Student: A lone glutamate sits among the largely hydrophobic residues of this site on the SprT-like domain-containing protein from Fipvunavirus. The binder is a nanobody, and numbering runs sequentially along each chain.

Target: MFYKKIHRLPIYDSHLFQVIVGDETDKINKAINQNQEDYFASCWRNSHGPRRLKCITIVLDPTDKNNLITAGIIAHECIHAKNMLFEKIGFKPKVDNDEAEAYFMEYLVNYVTDFVNKVREKEATLKDKKDGDTRE

Starting nanobody: QVKLQQSGGGLVQPGGSLRLSCAASESVFRVMTEGWYRQAPGNQRELVATIFLGVVTHYADSVKGRFTISRDNAKNTVYLQMNNLEPGDTAVYYCNLNLFAPPPGIDEYWGQGTQVTVSS

Predicted starting complex, target first:
Amino acid sequence: MFYKKIHRLPIYDSHLFQVIVGDETDKINKAINQNQEDYFASCWRNSHGPRRLKCITIVLDPTDKNNLITAGIIAHECIHAKNMLFEKIGFKPKVDNDEAEAYFMEYLVNYVTDFVNKVREKEATLKDKKDGDTRE
Amino acid sequence: QVKLQQSGGGLVQPGGSLRLSCAASESVFRVMTEGWYRQAPGNQRELVATIFLGVVTHYADSVKGRFTISRDNAKNTVYLQMNNLEPGDTAVYYCNLNLFAPPPGIDEYWGQGTQVTVSS
Repeated sequence: MFYKKIHRLPIYDSHLFQVIVGDETDKINKAINQNQEDYFASCWRNSHGPRRLKCITIVLDPTDKNNLITAGIIAHECIHAKNMLFEKIGFKPKVDNDEAEAYFMEYLVNYVTDFVNKVREKEATLKDKKDGDTRE
Repeated sequence: QVKLQQSGGGLVQPGGSLRLSCAASESVFRVMTEGWYRQAPGNQRELVATIFLGVVTHYADSVKGRFTISRDNAKNTVYLQMNNLEPGDTAVYYCNLNLFAPPPGIDEYWGQGTQVTVSS
């Protein structure tokens, strides 16, 4: 499987936030300009498209039998994405004034979770069609 | 529903100054981005200045050092201080507010626009 969703953050310089859900390593490598042998859960800085726009990409592989995509895994990658963005723009979070950071994390986690759930629903439908087609 | 009310535009000579205001109709929470955009006749709307997460400011190259974005939390108002104005700054200026929202995630609001004219 190979699914992706991309979103422009409404900040200067059009930072893109991308989520890839899948196990097709060659397509993932091409999409984020990497040369990995496999993926499970990771966060990357990459250039997107012919304009080479700044992009932060979370990659999640839900097909691994031994490793589940949990809320904890999603949160783990989202904190990397947040820190990559904050480093790029020079935002330094403060422990005693963290409400804006908390809203941004809530947004990232909800965005990734919603997309993962949509992919799960689509894959369940495709599996039902294949099982029906292969009957006898 | 949030409404954005703009004020402070007008006609000014080159080298002059103006301050634009953008007041939200209610206290806003979950703010991702506040900003100012402008549009001259025949052009696309372009970014002028933003505040991200209430602290990180950014400016278009054409206005750096001349314009300052700021916020007054008590008045729920965002300002654009425009100094050393040039004829090329002539445009309708719009304030913009992006709030975090439930998935798929951003509610966007625009002010009504304020004309700024820089002319000798």

Tutor: The structures and binding changes alike are computed predictions, with nothing measured in a lab.

Student: Does arginine 30 to serine, with tyrosine 59 to tryptophan, make a stronger binder, a weaker one, or no change?

Tutor: A weaker one, by prediction. In CDR1, Arg30 lies against the target's Tyr103 and forms a salt bridge with that glutamate, Glu106. Serine lacks the reach and charge for this. The binder's Tyr59 only grazes target Tyr12, but the variant has no reliable pose, so blame is uncertain.

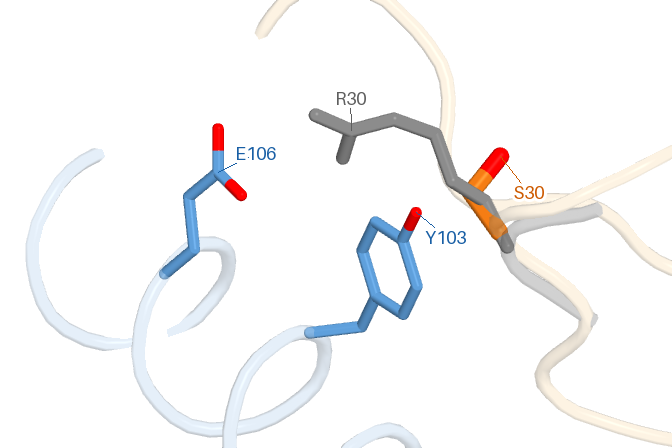
Arginine 30 to serine, with the old side chain gray, the new one orange, and target Tyr103 and Glu106 blue. These views use one predicted model apiece and draw its polar contacts as dashes; a bond that most other predictions lack is treated as absent in the text.

Student: Keep or cut valine 55 to aspartate, phenylalanine 100 to isoleucine and proline 104 to serine?

Tutor: Keep; predicted binding improves, and all three carry forward. Asp55 retains contact with target Phe91 and adds a salt bridge to Lys94. Ile100 holds the target's Tyr103 and Tyr107 but gives up Phe104. Where Pro104 skimmed target Lys5, Ser104 settles against Asn110 and Tyr111. No single replacement can take the credit.

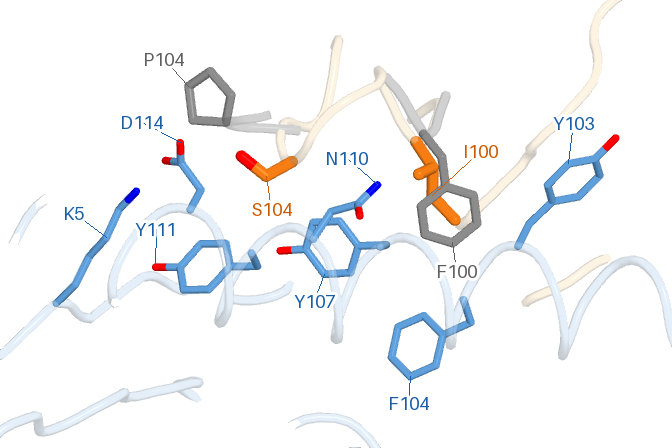
Phenylalanine 100 to isoleucine and proline 104 to serine, with target Tyr103, Phe104, Tyr107, Asn110 and Tyr111.

Student: How do threonine 33 to valine, aspartate 55 to valine and valine 56 to serine look?

Tutor: Poor; modelled binding deteriorates. Valine lacks the hydroxyl of Thr33, and the hydrogen bond to the target's Pro10 backbone disappears. Binder positions 55 and 56 still touch target Phe91, but the bridge to Lys94 goes. These losses may add up.

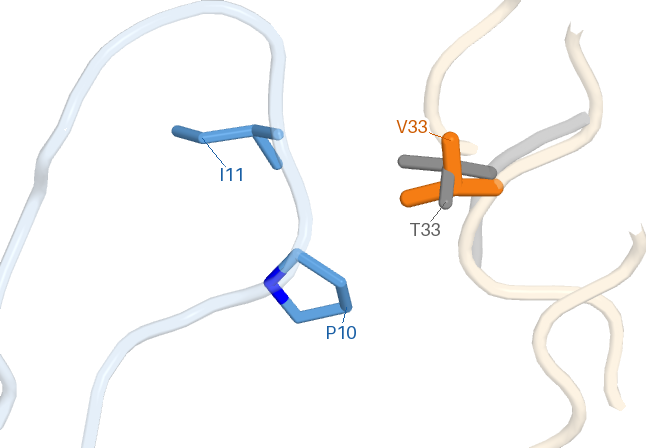
Threonine 33 to valine, beside target Pro10 and Ile11.

Student: Is phenylalanine 29 to tyrosine, with asparagine 98 to lysine, likely to harm binding?

Tutor: Yes, harm is predicted. Either ring at binder position 29 only brushes target Tyr103. Lys98 meets target Pro10 as asparagine did, but the binder's Thr33 loses its hydrogen bond there. A long, charged side chain may fit badly beside that proline.

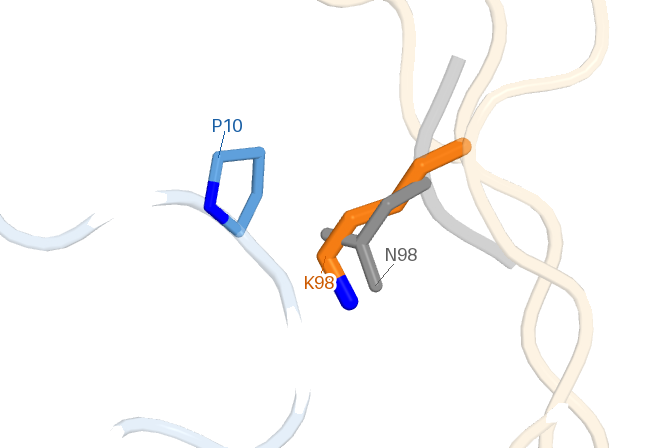
Asparagine 98 to lysine, beside target Pro10.

Student: Against the best design so far, would phenylalanine 29 to tyrosine with proline 103 to alanine raise or lower binding?

Tutor: Neither; expected binding is about the same, and neither replacement is adopted. Ala103 keeps the hydrogen bond to target Asn110, which uses the binder's backbone. Neighboring Pro102 gains one too, while Ser104 loses its packing. Tyr29 makes no lasting contact, and its tolerance here points to Lys98 as the previous variant's problem.

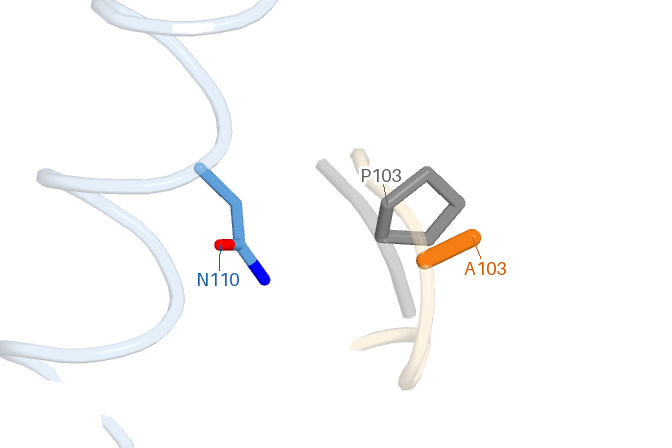
Proline 103 to alanine, beside target Asn110.

Student: Stronger, weaker or unchanged for threonine 33 to valine with aspartate 55 to tryptophan?

Tutor: Weaker, as modelled. Val33 touches target Pro10 and Ile11 without the hydrogen bond, and Trp55 rests on target Phe91 and Lys94 without the salt bridge. The binder's Ser104 also leaves target Asn110. Nonpolar contact apparently fails to repay these losses.

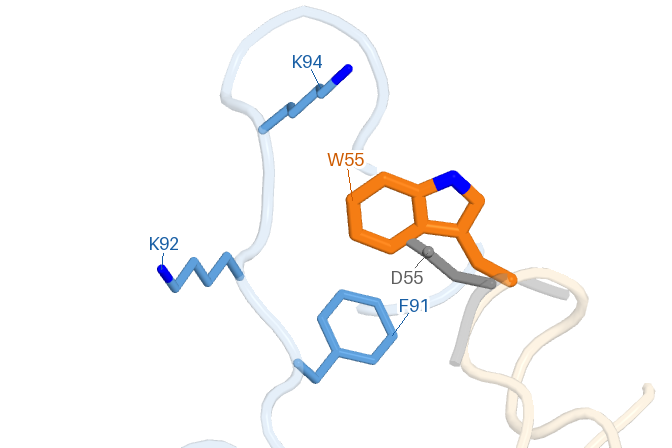
Aspartate 55 to tryptophan, with target Phe91, Lys92 and Lys94.

Student: What is your call on phenylalanine 52 to methionine with asparagine 98 to aspartate?

Tutor: Cut; computed binding worsens. Phe52 in CDR2 sits against the target's Ile11, Phe86, Ile89 and Phe91. Methionine keeps the isoleucines and reaches Tyr12, but loses both phenylalanines. Asp98 stays on target Pro10, which offers its charge no partner. Either replacement could be responsible.

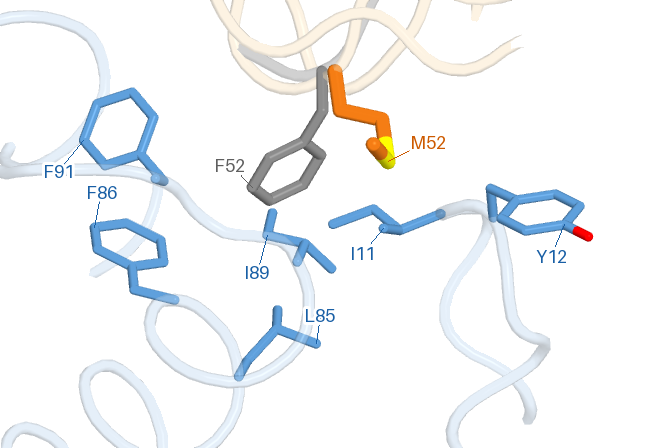
Phenylalanine 52 to methionine, among target Ile11, Tyr12, Phe86, Ile89 and Phe91.

Student: How does binding look with valine 31 to isoleucine, aspartate 55 to valine and glycine 105 to aspartate?

Tutor: Unremarkable, with predicted binding about level, so none carries forward. Binder position 31 still has no stable contact, and 105 still just grazes target Tyr107. Val55 loses the bridge to target Lys94, suggesting that it is dispensable and that Val33 contributed to the earlier setbacks.

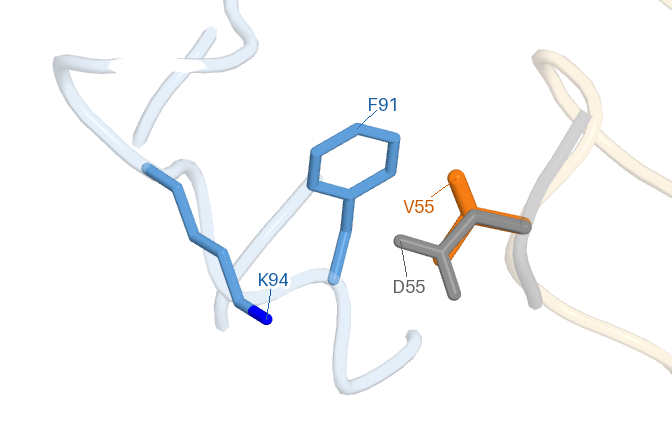
Aspartate 55 to valine, with target Phe91 and Lys94.

Student: Would isoleucine 100 to valine with isoleucine 106 to methionine be harmful?

Tutor: Yes, the prediction says so. Val100 still meets target Tyr103 and Tyr107, and Met106 still meets target Pro10 and Tyr107. However, binder Thr33 loses target Ile11, and binder Ser104 loses target Tyr111. Perhaps the shorter valine and more flexible methionine seat CDR3 less snugly.

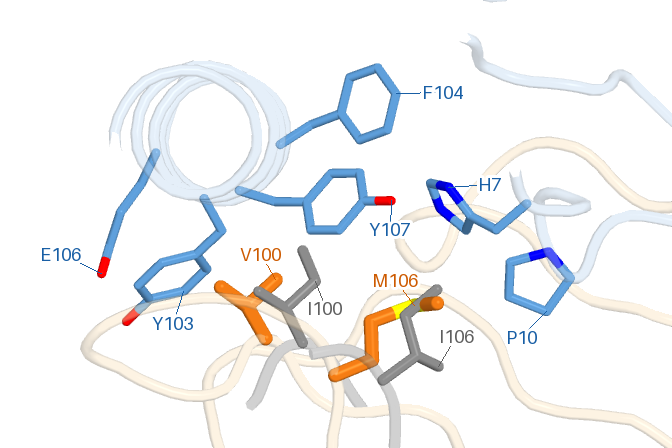
Isoleucine 100 to valine and isoleucine 106 to methionine, with target Pro10, Tyr103 and Tyr107.

Student: Would arginine 30 to tyrosine, leucine 53 to valine and aspartate 55 to leucine raise or lower binding?

Tutor: Lower it sharply, by prediction. The side chains that bridged to target Glu106 and Lys94 are gone. Leu53, which nestled among the target's Phe86, Phe91, Ala100 and Phe104, is shortened too. No dependable pose emerges, so the new contacts are unknown.

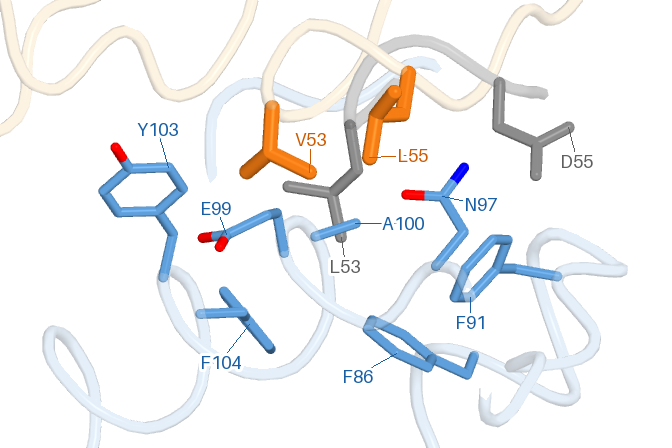
Leucine 53 to valine and aspartate 55 to leucine, with target Phe86, Phe91, Ala100 and Phe104.

Student: How would you sort arginine 30 to methionine with phenylalanine 52 to tyrosine: stronger, weaker or unchanged?

Tutor: Far weaker, as computed. Methionine is long but cannot form arginine's salt bridge with target Glu106, while Tyr52 adds a hydroxyl to a ring that had hydrophobic neighbors. The binder cannot be placed with confidence, though losing Arg30 is a recurring suspect.

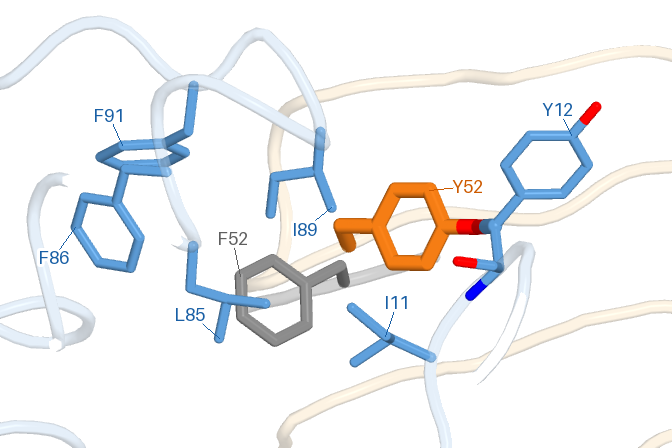
Phenylalanine 52 to tyrosine, among target Ile11, Tyr12, Phe86, Ile89 and Phe91.

Student: Keep or cut valine 31 to isoleucine with leucine 53 to phenylalanine?

Tutor: Keep both; modelled binding improves, giving a new best design so far. Phe53 retains leucine's partners and adds target Ile89 and Tyr103, so the larger ring plausibly fills this aromatic patch better. Ile31 gains a backbone hydrogen bond to target Tyr103, absent in its earlier variant. Nearby contacts shift too, with binder Ile100 reaching target Phe104 and binder Phe52 trading target Phe86 for Tyr12.

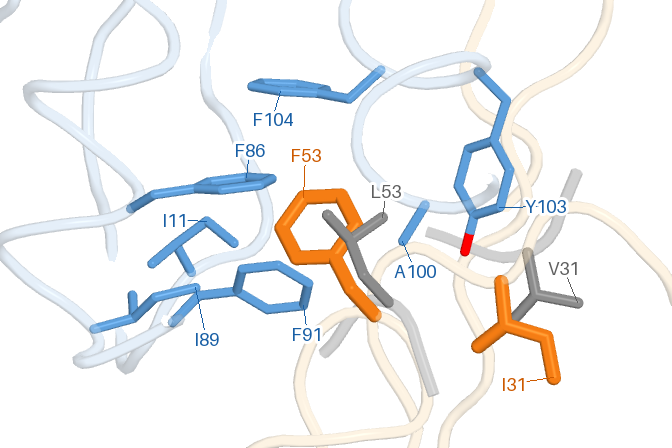
Leucine 53 to phenylalanine and valine 31 to isoleucine, with target Phe86, Ile89, Phe91, Tyr103 and Phe104.

Student: How does phenylalanine 52 to tyrosine look with glycine 105 to serine?

Tutor: Promising: predicted binding improves, and both carry forward. Tyr52 preserves the ring's contacts with target Ile11, Tyr12 and Ile89 and adds a hydrogen bond to the Tyr12 backbone. That seems the likelier cause, since Ser105, like glycine, hardly reaches target Tyr107. Binder Thr33 now touches target Pro10 without its hydrogen bond, so that bond appears inessential. The outcome also suggests that Met30 drove the earlier drop with Tyr52.

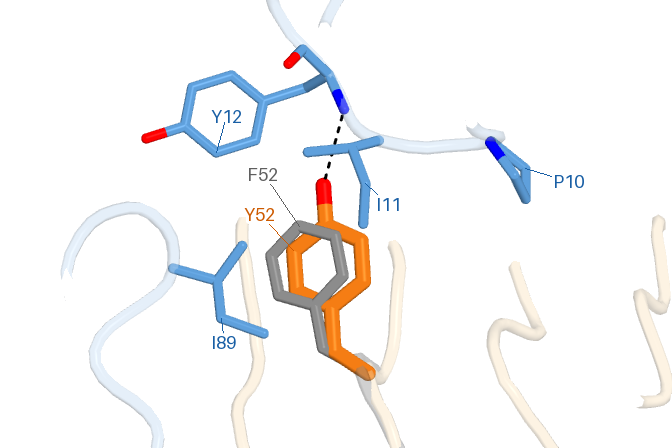
Phenylalanine 52 to tyrosine, with target Pro10, Ile11, Tyr12 and Ile89.

Student: Is arginine 30 to asparagine with aspartate 55 to leucine likely to hurt?

Tutor: Yes, a large loss is predicted. The binder adopts a different pose: Asn30 skims target Ile11 and Ile89 instead of holding Tyr103 and Glu106, and position 55 moves from target Phe91 to Leu9, Pro10, Phe104 and Tyr107. Arg30 may help fix the binder's orientation.

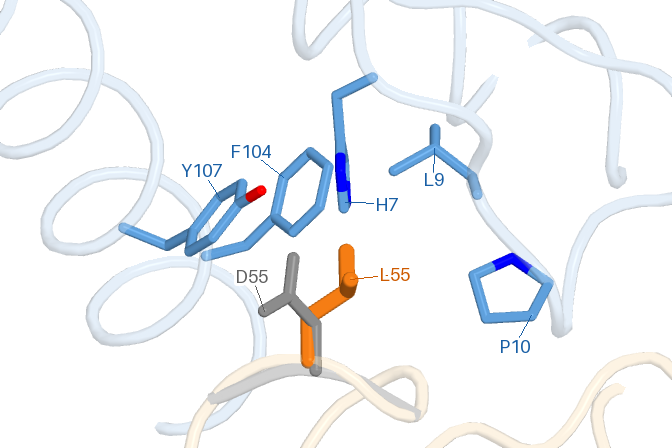
Aspartate 55 to leucine, with the old binder laid onto the new pose beside target Leu9, Pro10, Phe104 and Tyr107.

Student: Would proline 103 to phenylalanine with serine 104 to glycine raise or lower binding?

Tutor: It is expected to lower it. The binder's Phe103 loses the backbone hydrogen bond to target Asn110, and Gly104 only brushes target Asn110 and Tyr111, where serine sat closely. Removing proline while adding glycine may loosen the loop.

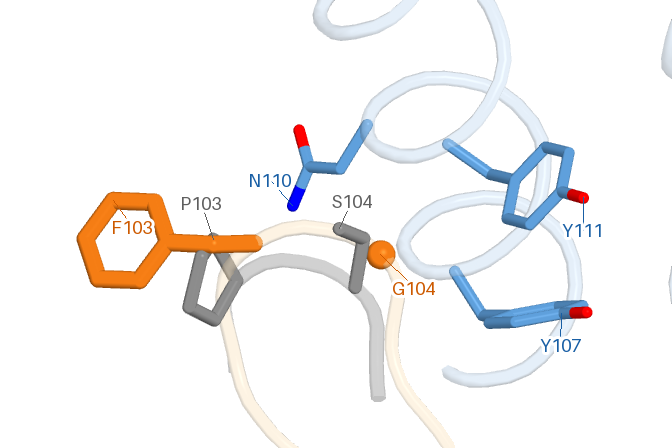
Serine 104 to glycine and proline 103 to phenylalanine, with target Tyr107, Asn110 and Tyr111.

Student: Which design comes out best overall?

Tutor: The one carrying Ile31, Tyr52, Phe53, Asp55, Ile100, Ser104 and Ser105. It is predicted to bind far better than the start, with a confidently modelled interface.

Its sequence: QVKLQQSGGGLVQPGGSLRLSCAASESVFRIMTEGWYRQAPGNQRELVATIYFGDVTHYADSVKGRFTISRDNAKNTVYLQMNNLEPGDTAVYYCNLNLIAPPSSIDEYWGQGTQVTVSS

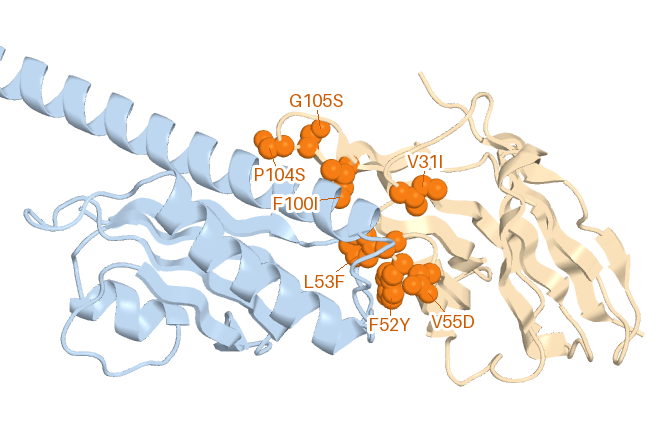
The final complex, with the target pale blue, the binder pale orange, and side chains that differ from the start as orange spheres.

Student: So what does this target want from a binder?

Tutor: The predictions favor arginine at 30, paired with target Glu106; every variant replacing it fares worse, though none replaces it alone. They favor aromatic rings in CDR2, with Phe53 in the hydrophobic patch around target Phe86 and Phe104, and Tyr52 bonding to the target's Tyr12 backbone. In CDR3, they favor isoleucines at 100 and 106 against target Tyr107, and a loop held near target Asn110, as with Pro103 and Ser104.

Beside target Pro10, they favor the binder's small, neutral, polar Thr33 and Asn98. Binder positions 29, 55 and 105 seem more forgiving. The predictions argue against a charge at 98, valine at 33, smaller or floppier hydrophobic side chains at the main contacts and, above all, giving up Arg30.